The target is UDP-N-acetyl-D-mannosaminuronic acid transferase from Pectobacterium atrosepticum: MTALKTTETIPLYTIRGLPIHGFRNMGTFVDYLFAGERVETGTLVAINAEKVLTAEKEVALRTLLDRAEYKYADGISIVRSIRRKYPQADVTRIAGADLWEALMERAGKQETPVFLVGGKPDVLAQTEAKLRAQWDVNIVGSQDGYFTPEQRDALFERIRASGAQIVTVAMGSPRQEILMRDCRHHYPDALYMGIGGTYDVFTGHVKRAPLVWQNLGLEWLYRLLSQPSRIFRQLRLLKYVAYHYSGRL

The starting design is a 71-residue minibinder: MSPSIDEVLDFIYDVFYDAYDPTEGPEYAAFFLTDDDGNIYPVALRISRDGVESYILYKKKDKWYFRYRRR

Predicted complex (target, then binder):
């Protein structure tokens, strides 16, 4: 019997010391994950500029990213940074929401058991209904994002007992990565994916942009100055831009 | 060669849009860009699920102009 080859060589490109997989396209990535008799195990983590810079400040996040098997370029800015640093790179943007949908579609076709974690209770319920209606996904369990720390071990046991092969966590960074790390200690035999607000996007629970932009005066300034935590995040994003053009990525 | 202001702004759009959380509503930012000649361009930026918009202020022949840009 010939051993199955689970992948072609996937190049790694380093941004601020963080190795990122250079997948050529979505289909190749999904085919790679499903190439064997069951879906691969490990952790999928989306990488954008914010996560790169946050990982430099938060050791726990950096350690989690270093251990993740599949870090993919979730955004055009990361792809552009890779191509600037590695001019011959053959890498495409893999948006995490699109990857998640592709995984759910493939899981439906292959009857791969899936466990959903995170989101508001109503958003999660609508996600389950839509997944079943669209792709007949085998959802073996779910848990909204409103559980206590005391409930975590029971949740991990529920996930293990369900036999889920794909576990998706919509809790935002770094909370989703921490949960996946801890769940993997209890149940390593699954593919884990942190997806942020993807359930909300999938079900259409996104905030519409108001027409306030036409009023560039005091309201715009008020909104900027009333959210000082966003200003620090924005300075980090501009720092990433500086790193990109100064060759320090 | 140094990138143009428009090239830098395009990358800034990508960085901010990639980080944008559509469940939180629109995000507002302000910053300055400079070119190789030392000209300063104030920028007001708005990020929403529909894309990225900006107003860029610049000085030409001792008069101030602004330019709206959407992507």
């Amino acid at each position: 019997m010939t051993a199955l080859k689970t992948t072609e060589t996937i190049p790694l490109y380093t941004i601020r010391g963080l190795p990122i997989h250079g997948f050529r396209n979505m289909g190749t990535f999904v085919d790679y994950l499903f190439a064997g008799e069951r879906v691969e195990t490990g952790t999928l983590v989306a990488i954008n500029a914010e996560k790169v810079l946050t990982a430099e400040k938060e050791v726990a996040l950096r350690t989690l990213l270093d251990r993740a098997e599949y870090k993919y370029a979730d955004g055009i800015s990361i792809v552009r940074s890779i191509r600037r640093k590695y001019p011959q790179a053959d890498v495409t943007r893999i948006a995490g929401a699109d990857l998640w949908e592709a995984l759910m579609e493939r899981a439906g076709k292959q009857e791969t058991p899936v466990f959903l974690v995170g989101g508001k209770p109503d958003v999660l319920a609508q996600t389950e209904a839509k997944l079943r209606a669209q792709w007949d996904v085998n959802i073996v369990g779910s848990q909204d994002g409103y559980f206590t720390p005391e409930q975590r071990d029971a949740l991990f046991e529920r996930i293990r007992a369900s036999g889920a092969q794909i576990v998706t966590v919509a809790m935002g960074s770094p909370r989703q990565e921490i949960l996946m790390r801890d769940c993997r200690h209890h149940y390593p035999d699954a593919l884990y994916m942190g997806i942020g607000g993807t359930y909300d996007v999938f079900t259409g629970h996104v905030k519409r942009a108001p027409l306030v932009w036409q009023n560039l005066g005091l309201e715009w300034l008020y909104r900027l100055l009333s959210q000082p935590s966003r200003i620090f995040r924005q300075l980090r994003l501009l720092k990433y831009v500086a790193y990109h053009y100064s060759g320090r990525l | 060669m140094s990138p143009s202001i428009d090239e830098v702004l395009d990358f800034i759009y990508d960085v901010f849009y990639d980080a944008y959380d559509p469940t939180e509503g629109p995000e507002y930012a302000a910053f300055f860009l400079t070119d190789d000649d030392g000209n300063i361009y104030p920028v007001a930026l708005r990020i929403s699920r529909d894309g990225v918009e900006s107003y860029i202020l610049y000085k030409k022949k001792d008069k101030w102009y602004f330019r709206y840009r959407r992507r």

The binder's helix lies against target residues G75 to R80 and a largely hydrophobic surface running from L237 to Y245. Its strands meet target W213 and W220, and its loops approach a basic region that includes target K207, R208, R230 and R233. All structures and effects on binding described here are computed, not measured. Each step is compared with the reference, the best design up to that point.

Step 1, G25F/E27F/R46G, scores below the starting design. On the first strand, F27 still rests against target R230 but lacks the glutamate's salt bridge to R233 and hydrogen bond to Q234. On the second, G46 gives up arginine's packing on target W213 and its bond to the P210 backbone. F25 adds little contact, and either loss could explain the result.

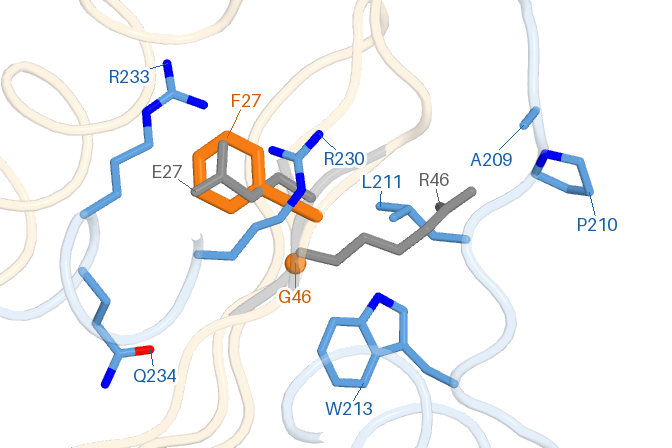
E27F and R46G near target P210, W213, R230, R233 and Q234, with old side chains gray, new ones orange and target residues blue. These views use one predicted model apiece and draw its polar contacts as dashes; the text counts only contacts that most of the models share.

Step 2, D18Q, scores far below the reference. From the binder's helix, D18 hydrogen-bonds to target S77 and to the backbone of I76 and S77. A short carboxylate suits backbone NH groups at the start of a helix, and the longer, neutral glutamine probably cannot take its place, though its position is uncertain.

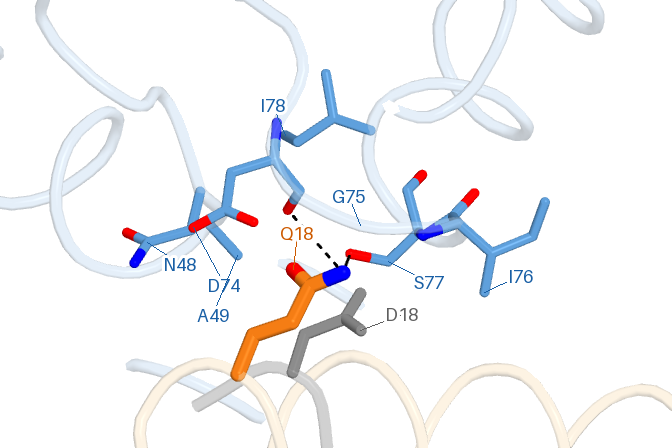
D18Q beside target G75, I76 and S77.

In step 3, A44I scores below the reference. Alanine on the second strand lies against target W220, whereas isoleucine makes no consistent contact, and binder Y28, R46 and E53 all lose their packing on target W213. The branched side chain may disturb how the sheet sits on the tryptophans.

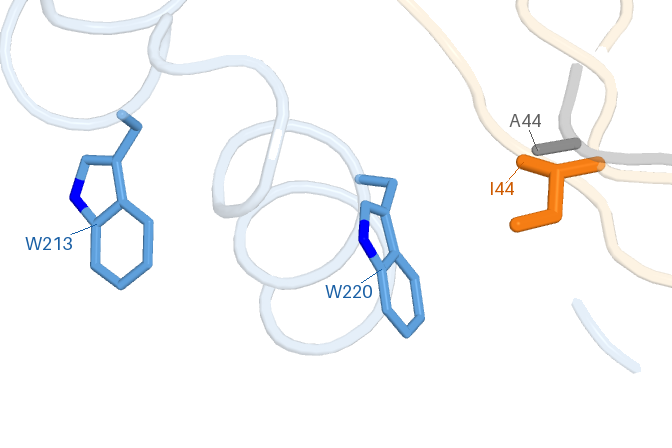
A44I with target W213 and W220.

Step 4 makes E24S, which scores below the reference. Loop residue E24 only grazes target K207 and R230, and the serine cannot be placed reliably, so the contacts do not explain the drop.

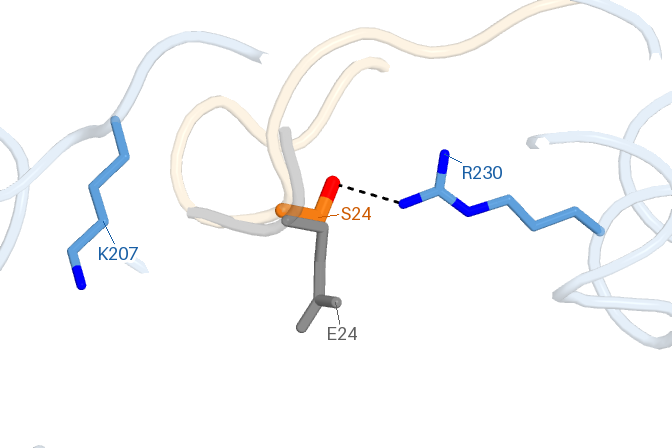
E24S near target K207 and R230.

With E24W/Y28Q/S48Y, step 5 scores level with the reference and is not kept. In the loops, W24 gains packing on target R233, and Y48 on target Q214. Q28 stays against target W220 and bonds to its backbone, but loses the tyrosine's contacts with W213 and R223. Gains and losses may cancel.

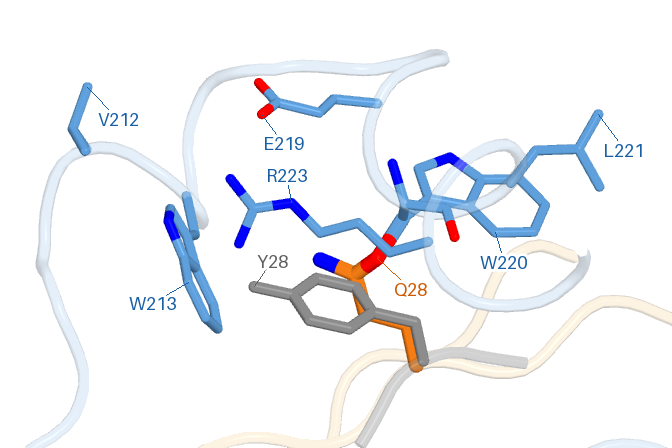
Y28Q among target W213, W220 and R223.

Step 6, P26F/E27Y/L45W, scores about the same as the reference, which remains the starting design. F26 reaches target A209 and R223, while W45 stays at the margin. Y27 exchanges the glutamate's polar bonds for packing along target R230, R233 and L237. The added aromatic surface may offset the missing salt bridge.

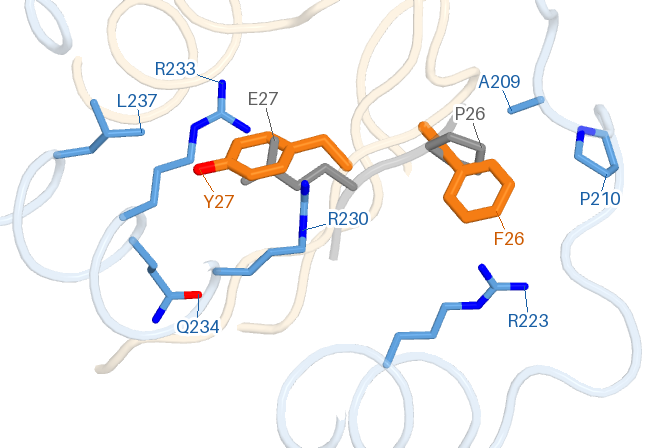
E27Y and P26F with target A209, R223, R230, R233 and L237.

Step 7 introduces Y55R and scores slightly above the reference, so it is carried forward. On the third strand, arginine keeps the tyrosine's contact with target W213 and also reaches L216. Its long chain and flat, charged tip suit an aromatic face, which may account for the small gain.

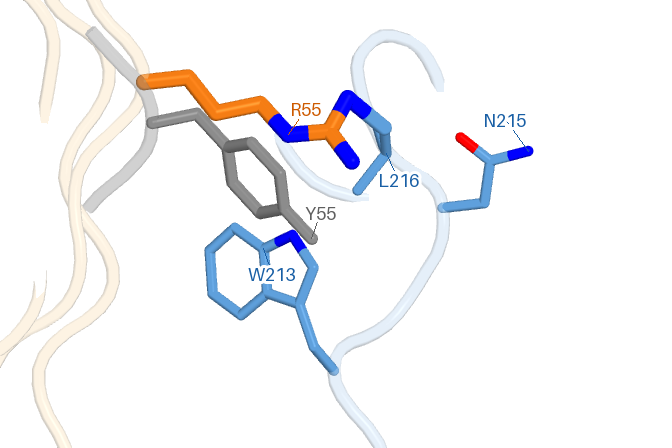
Y55R beside target W213, N215 and L216.

E24Y, in step 8, scores far below the reference. The glutamate has only marginal contact with target K207 and R230, and the tyrosine has no dependable pose. Losing a negative charge could hurt both this mutation and E24S, but E24W was tolerated alongside other changes, so the cause stays open.

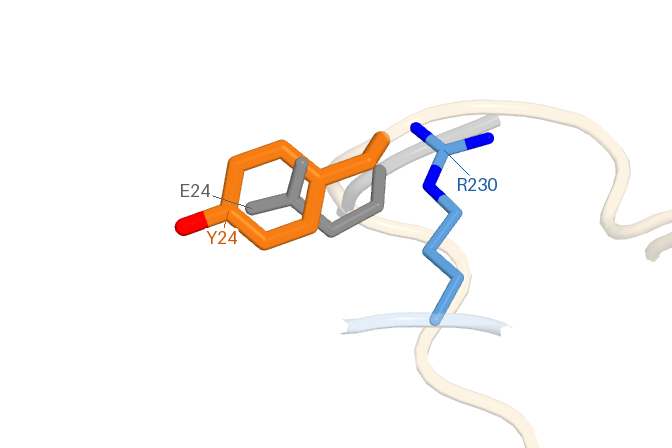
E24Y near target R230, with the old binder laid onto the new pose.

Step 9, G25D/P26D/R49L, scores above the reference and replaces it. D25 forms a salt bridge with target K207, while D26 keeps the proline's contacts with target A209 and R230. In another loop, L49 packs on target R208, where arginine had brought two positive charges together. All three mutations make the binder more negative beside a basic surface, a plausible shared benefit, but none is tested alone.

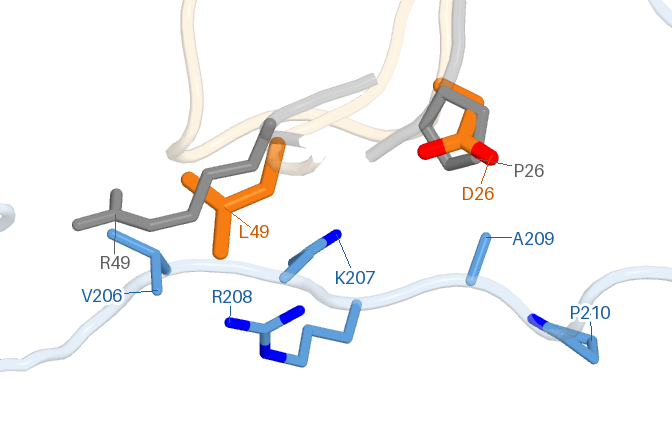
P26D and R49L along target V206, K207, R208 and A209.

Step 10 combines D25G/A44P/L49P and scores below the reference. Glycine removes the salt bridge to target K207. P44 keeps target W220 but loses W213, and proline generally fits strands poorly. P49 still contacts target R208, so the other two mutations seem the likelier causes.

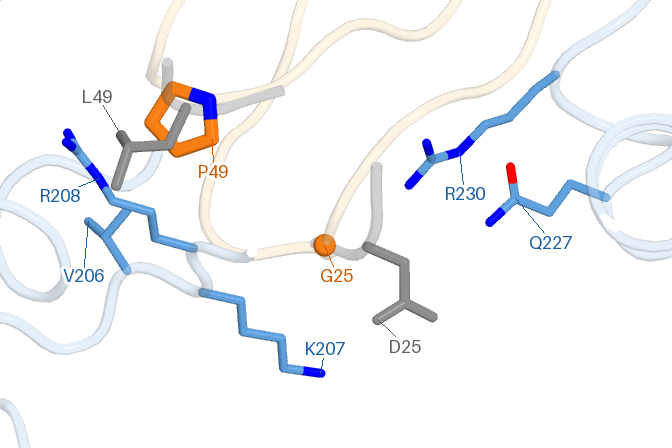
L49P and D25G with target V206, K207, R208 and R230.

In step 11, P3L leaves the score essentially unchanged and is not retained. Both proline and leucine lie against target Y245, suggesting that either nonpolar side chain serves near the binder's N terminus.

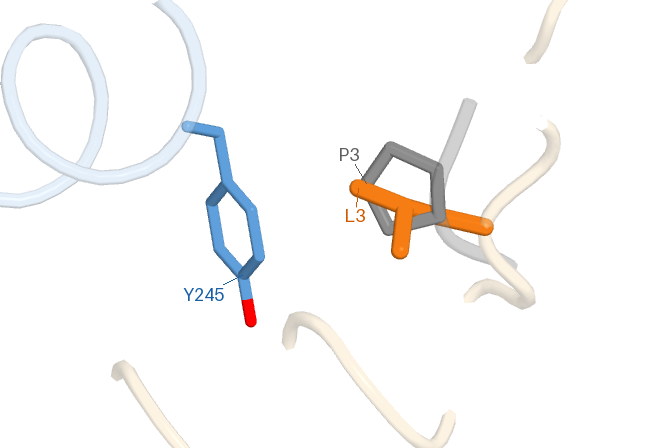
P3L beside target Y245.

Step 12, F11H/A44M/R46Y, scores far below the reference. Helix residue F11 nestles among target S77, R80, Y240, V241, H244 and Y245; the smaller, more polar histidine keeps most of these neighbours but loses Y240. M44 loses target W213, and Y46 packs on target W213 and L216 without arginine's bond to the P210 backbone. Both helix and sheet may suffer, in shares that cannot be separated.

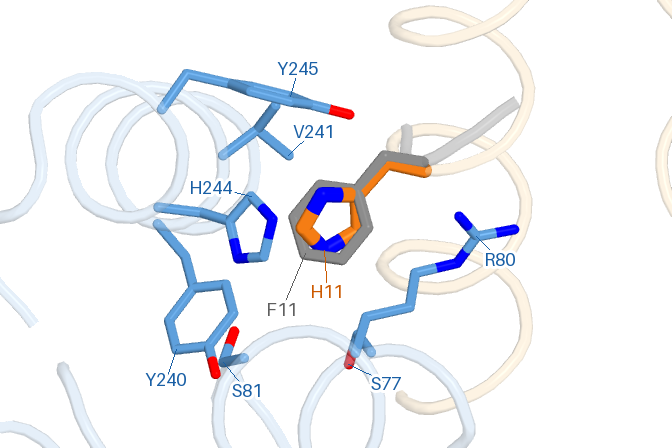
F11H among target S77, R80, Y240, V241, H244 and Y245.

With P42F/K60E/R69I, step 13 scores above the reference, and all three mutations are carried forward. None of these strand positions contacts the target consistently, before or after. Elsewhere, binder D10 gains a salt bridge to target R80, and binder R71 no longer sits close to that like charge. The benefit is presumably indirect, perhaps through a better-formed sheet, since phenylalanine and isoleucine favor strands.

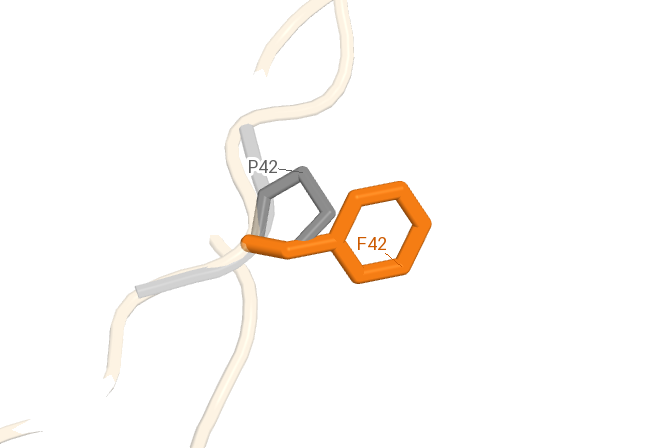
P42F, with no target residue close enough to be drawn.

Step 14, A44F/L49P/E53D, scores below the reference. F44 touches target W220 but not W213, P49 leaves target V206 and R208, and position 53 remains peripheral. Binder P22 and D25 also lose their bonds to target K207, so the disturbance appears to spread beyond the mutated sites.

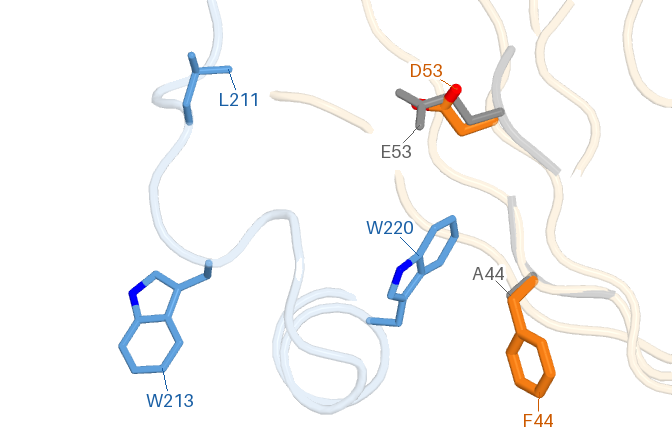
A44F and E53D near target L211, W213 and W220.

For I12L/Y28F/R55Y, step 15, the score falls far below the reference. On the helix, L12 adds contact with target L238. F28, lacking the hydroxyl, loses target L224, and Y55 loses arginine's hydrogen bond to the target W213 backbone. The binder loop's bonds to target K207 also disappear. These losses may add up, but no single mutation can be blamed.

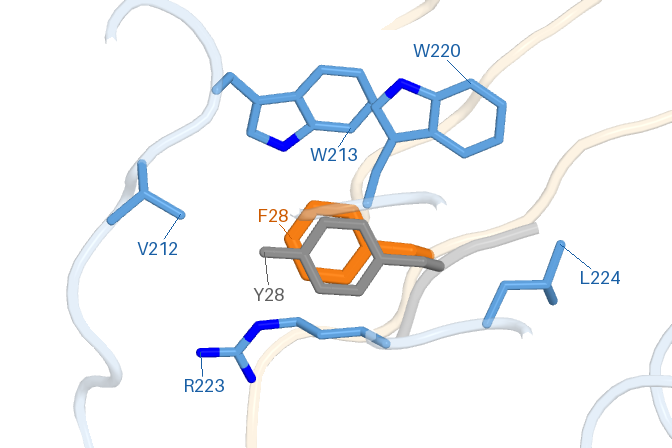
Y28F among target W213, W220, R223 and L224.

Step 16 makes V8M/D14Q/L45M and scores below the reference. M8 preserves the contact with target Y245, and M45 stays at the edge of the interface. Q14 still packs on target I76 and S77 but cannot form the aspartate's salt bridge to R80, making the lost charge the most evident candidate.

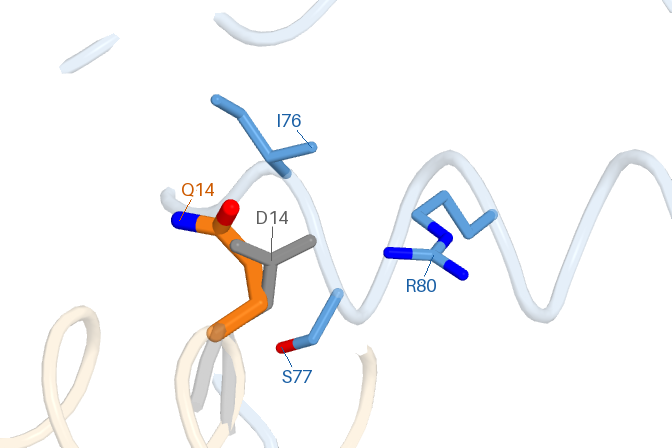
D14Q with target I76, S77 and R80.

In step 17, D26S/E27Y/R55Y scores below the reference. S26 gains a backbone hydrogen bond to target R230. Y27 packs on target R230 and R233 and bonds to nearby backbone, but forfeits the salt bridges to both arginines, while Y55 loses hold of target W213. The new contacts apparently do not repay what the charged residues provided.

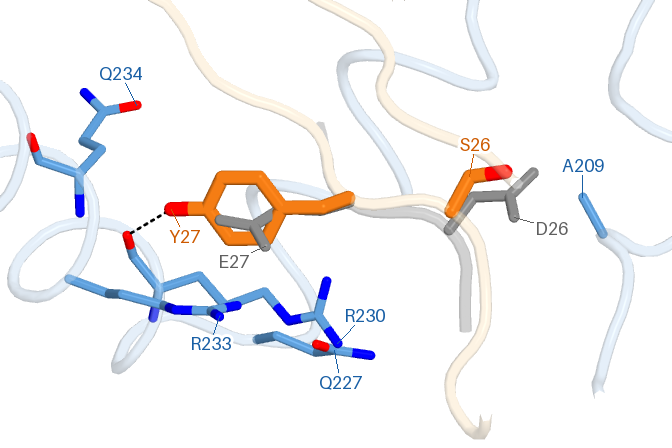
E27Y and D26S near target R230, R233 and Q234.

Step 18 tests A44F alone, and it scores below the reference. Alanine touches both target W213 and W220, whereas phenylalanine retains only W220. Together with A44I, this suggests that a small side chain lets the sheet settle more closely against the tryptophans.

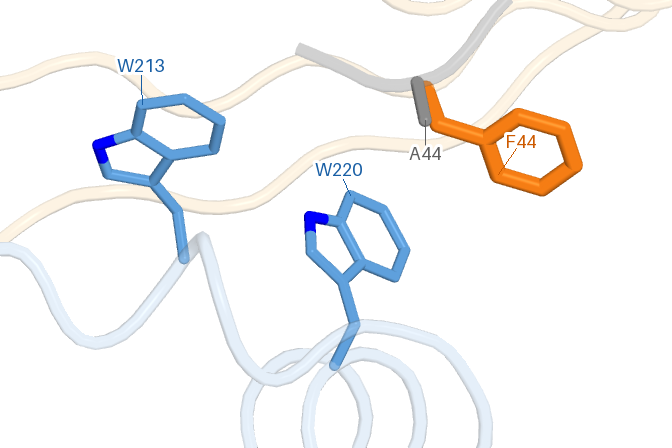
A44F with target W213 and W220.

The best design is the one from step 13, carrying G25D/P26D/P42F/R49L/Y55R/K60E/R69I. It scores far above the start, and its interface is predicted with moderate confidence. Its sequence is: MSPSIDEVLDFIYDVFYDAYDPTEDDEYAAFFLTDDDGNIYFVALRISLDGVESRILYKEKDKWYFRYIRR

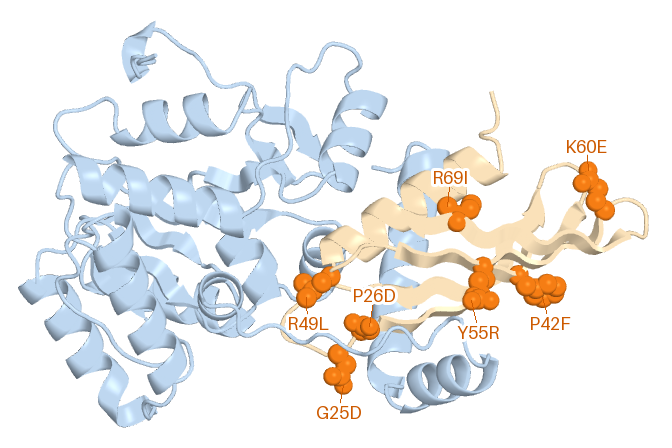
The whole final complex, with the target pale blue, the binder pale orange and side chains that differ from the start as orange spheres.

Against this target, the predictions favor a helix with a hydrophobic face and an acidic edge. Binder F11, I12, V15 and F16 cover the target surface from L237 to Y245, binder D10 and D14 pair with target R80, and binder D18 bonds to the backbone of target I76 and S77. D18 has the most direct support, since replacing it alone with glutamine is very costly.

Over target W213 and W220, they favor a small residue at binder position 44, accompanied by Y28, R46 and R55, although Y28 and R46 were changed only in combinations. Along the basic region, they favor acidic D25 and E27, a neutral L49, and keeping E24 despite its sparse contacts. The changes to avoid for predicted binding are added bulk at 44, removal of acids facing the target's lysine and arginines without compensating contacts, and probably positive charge beside target R80 or R208.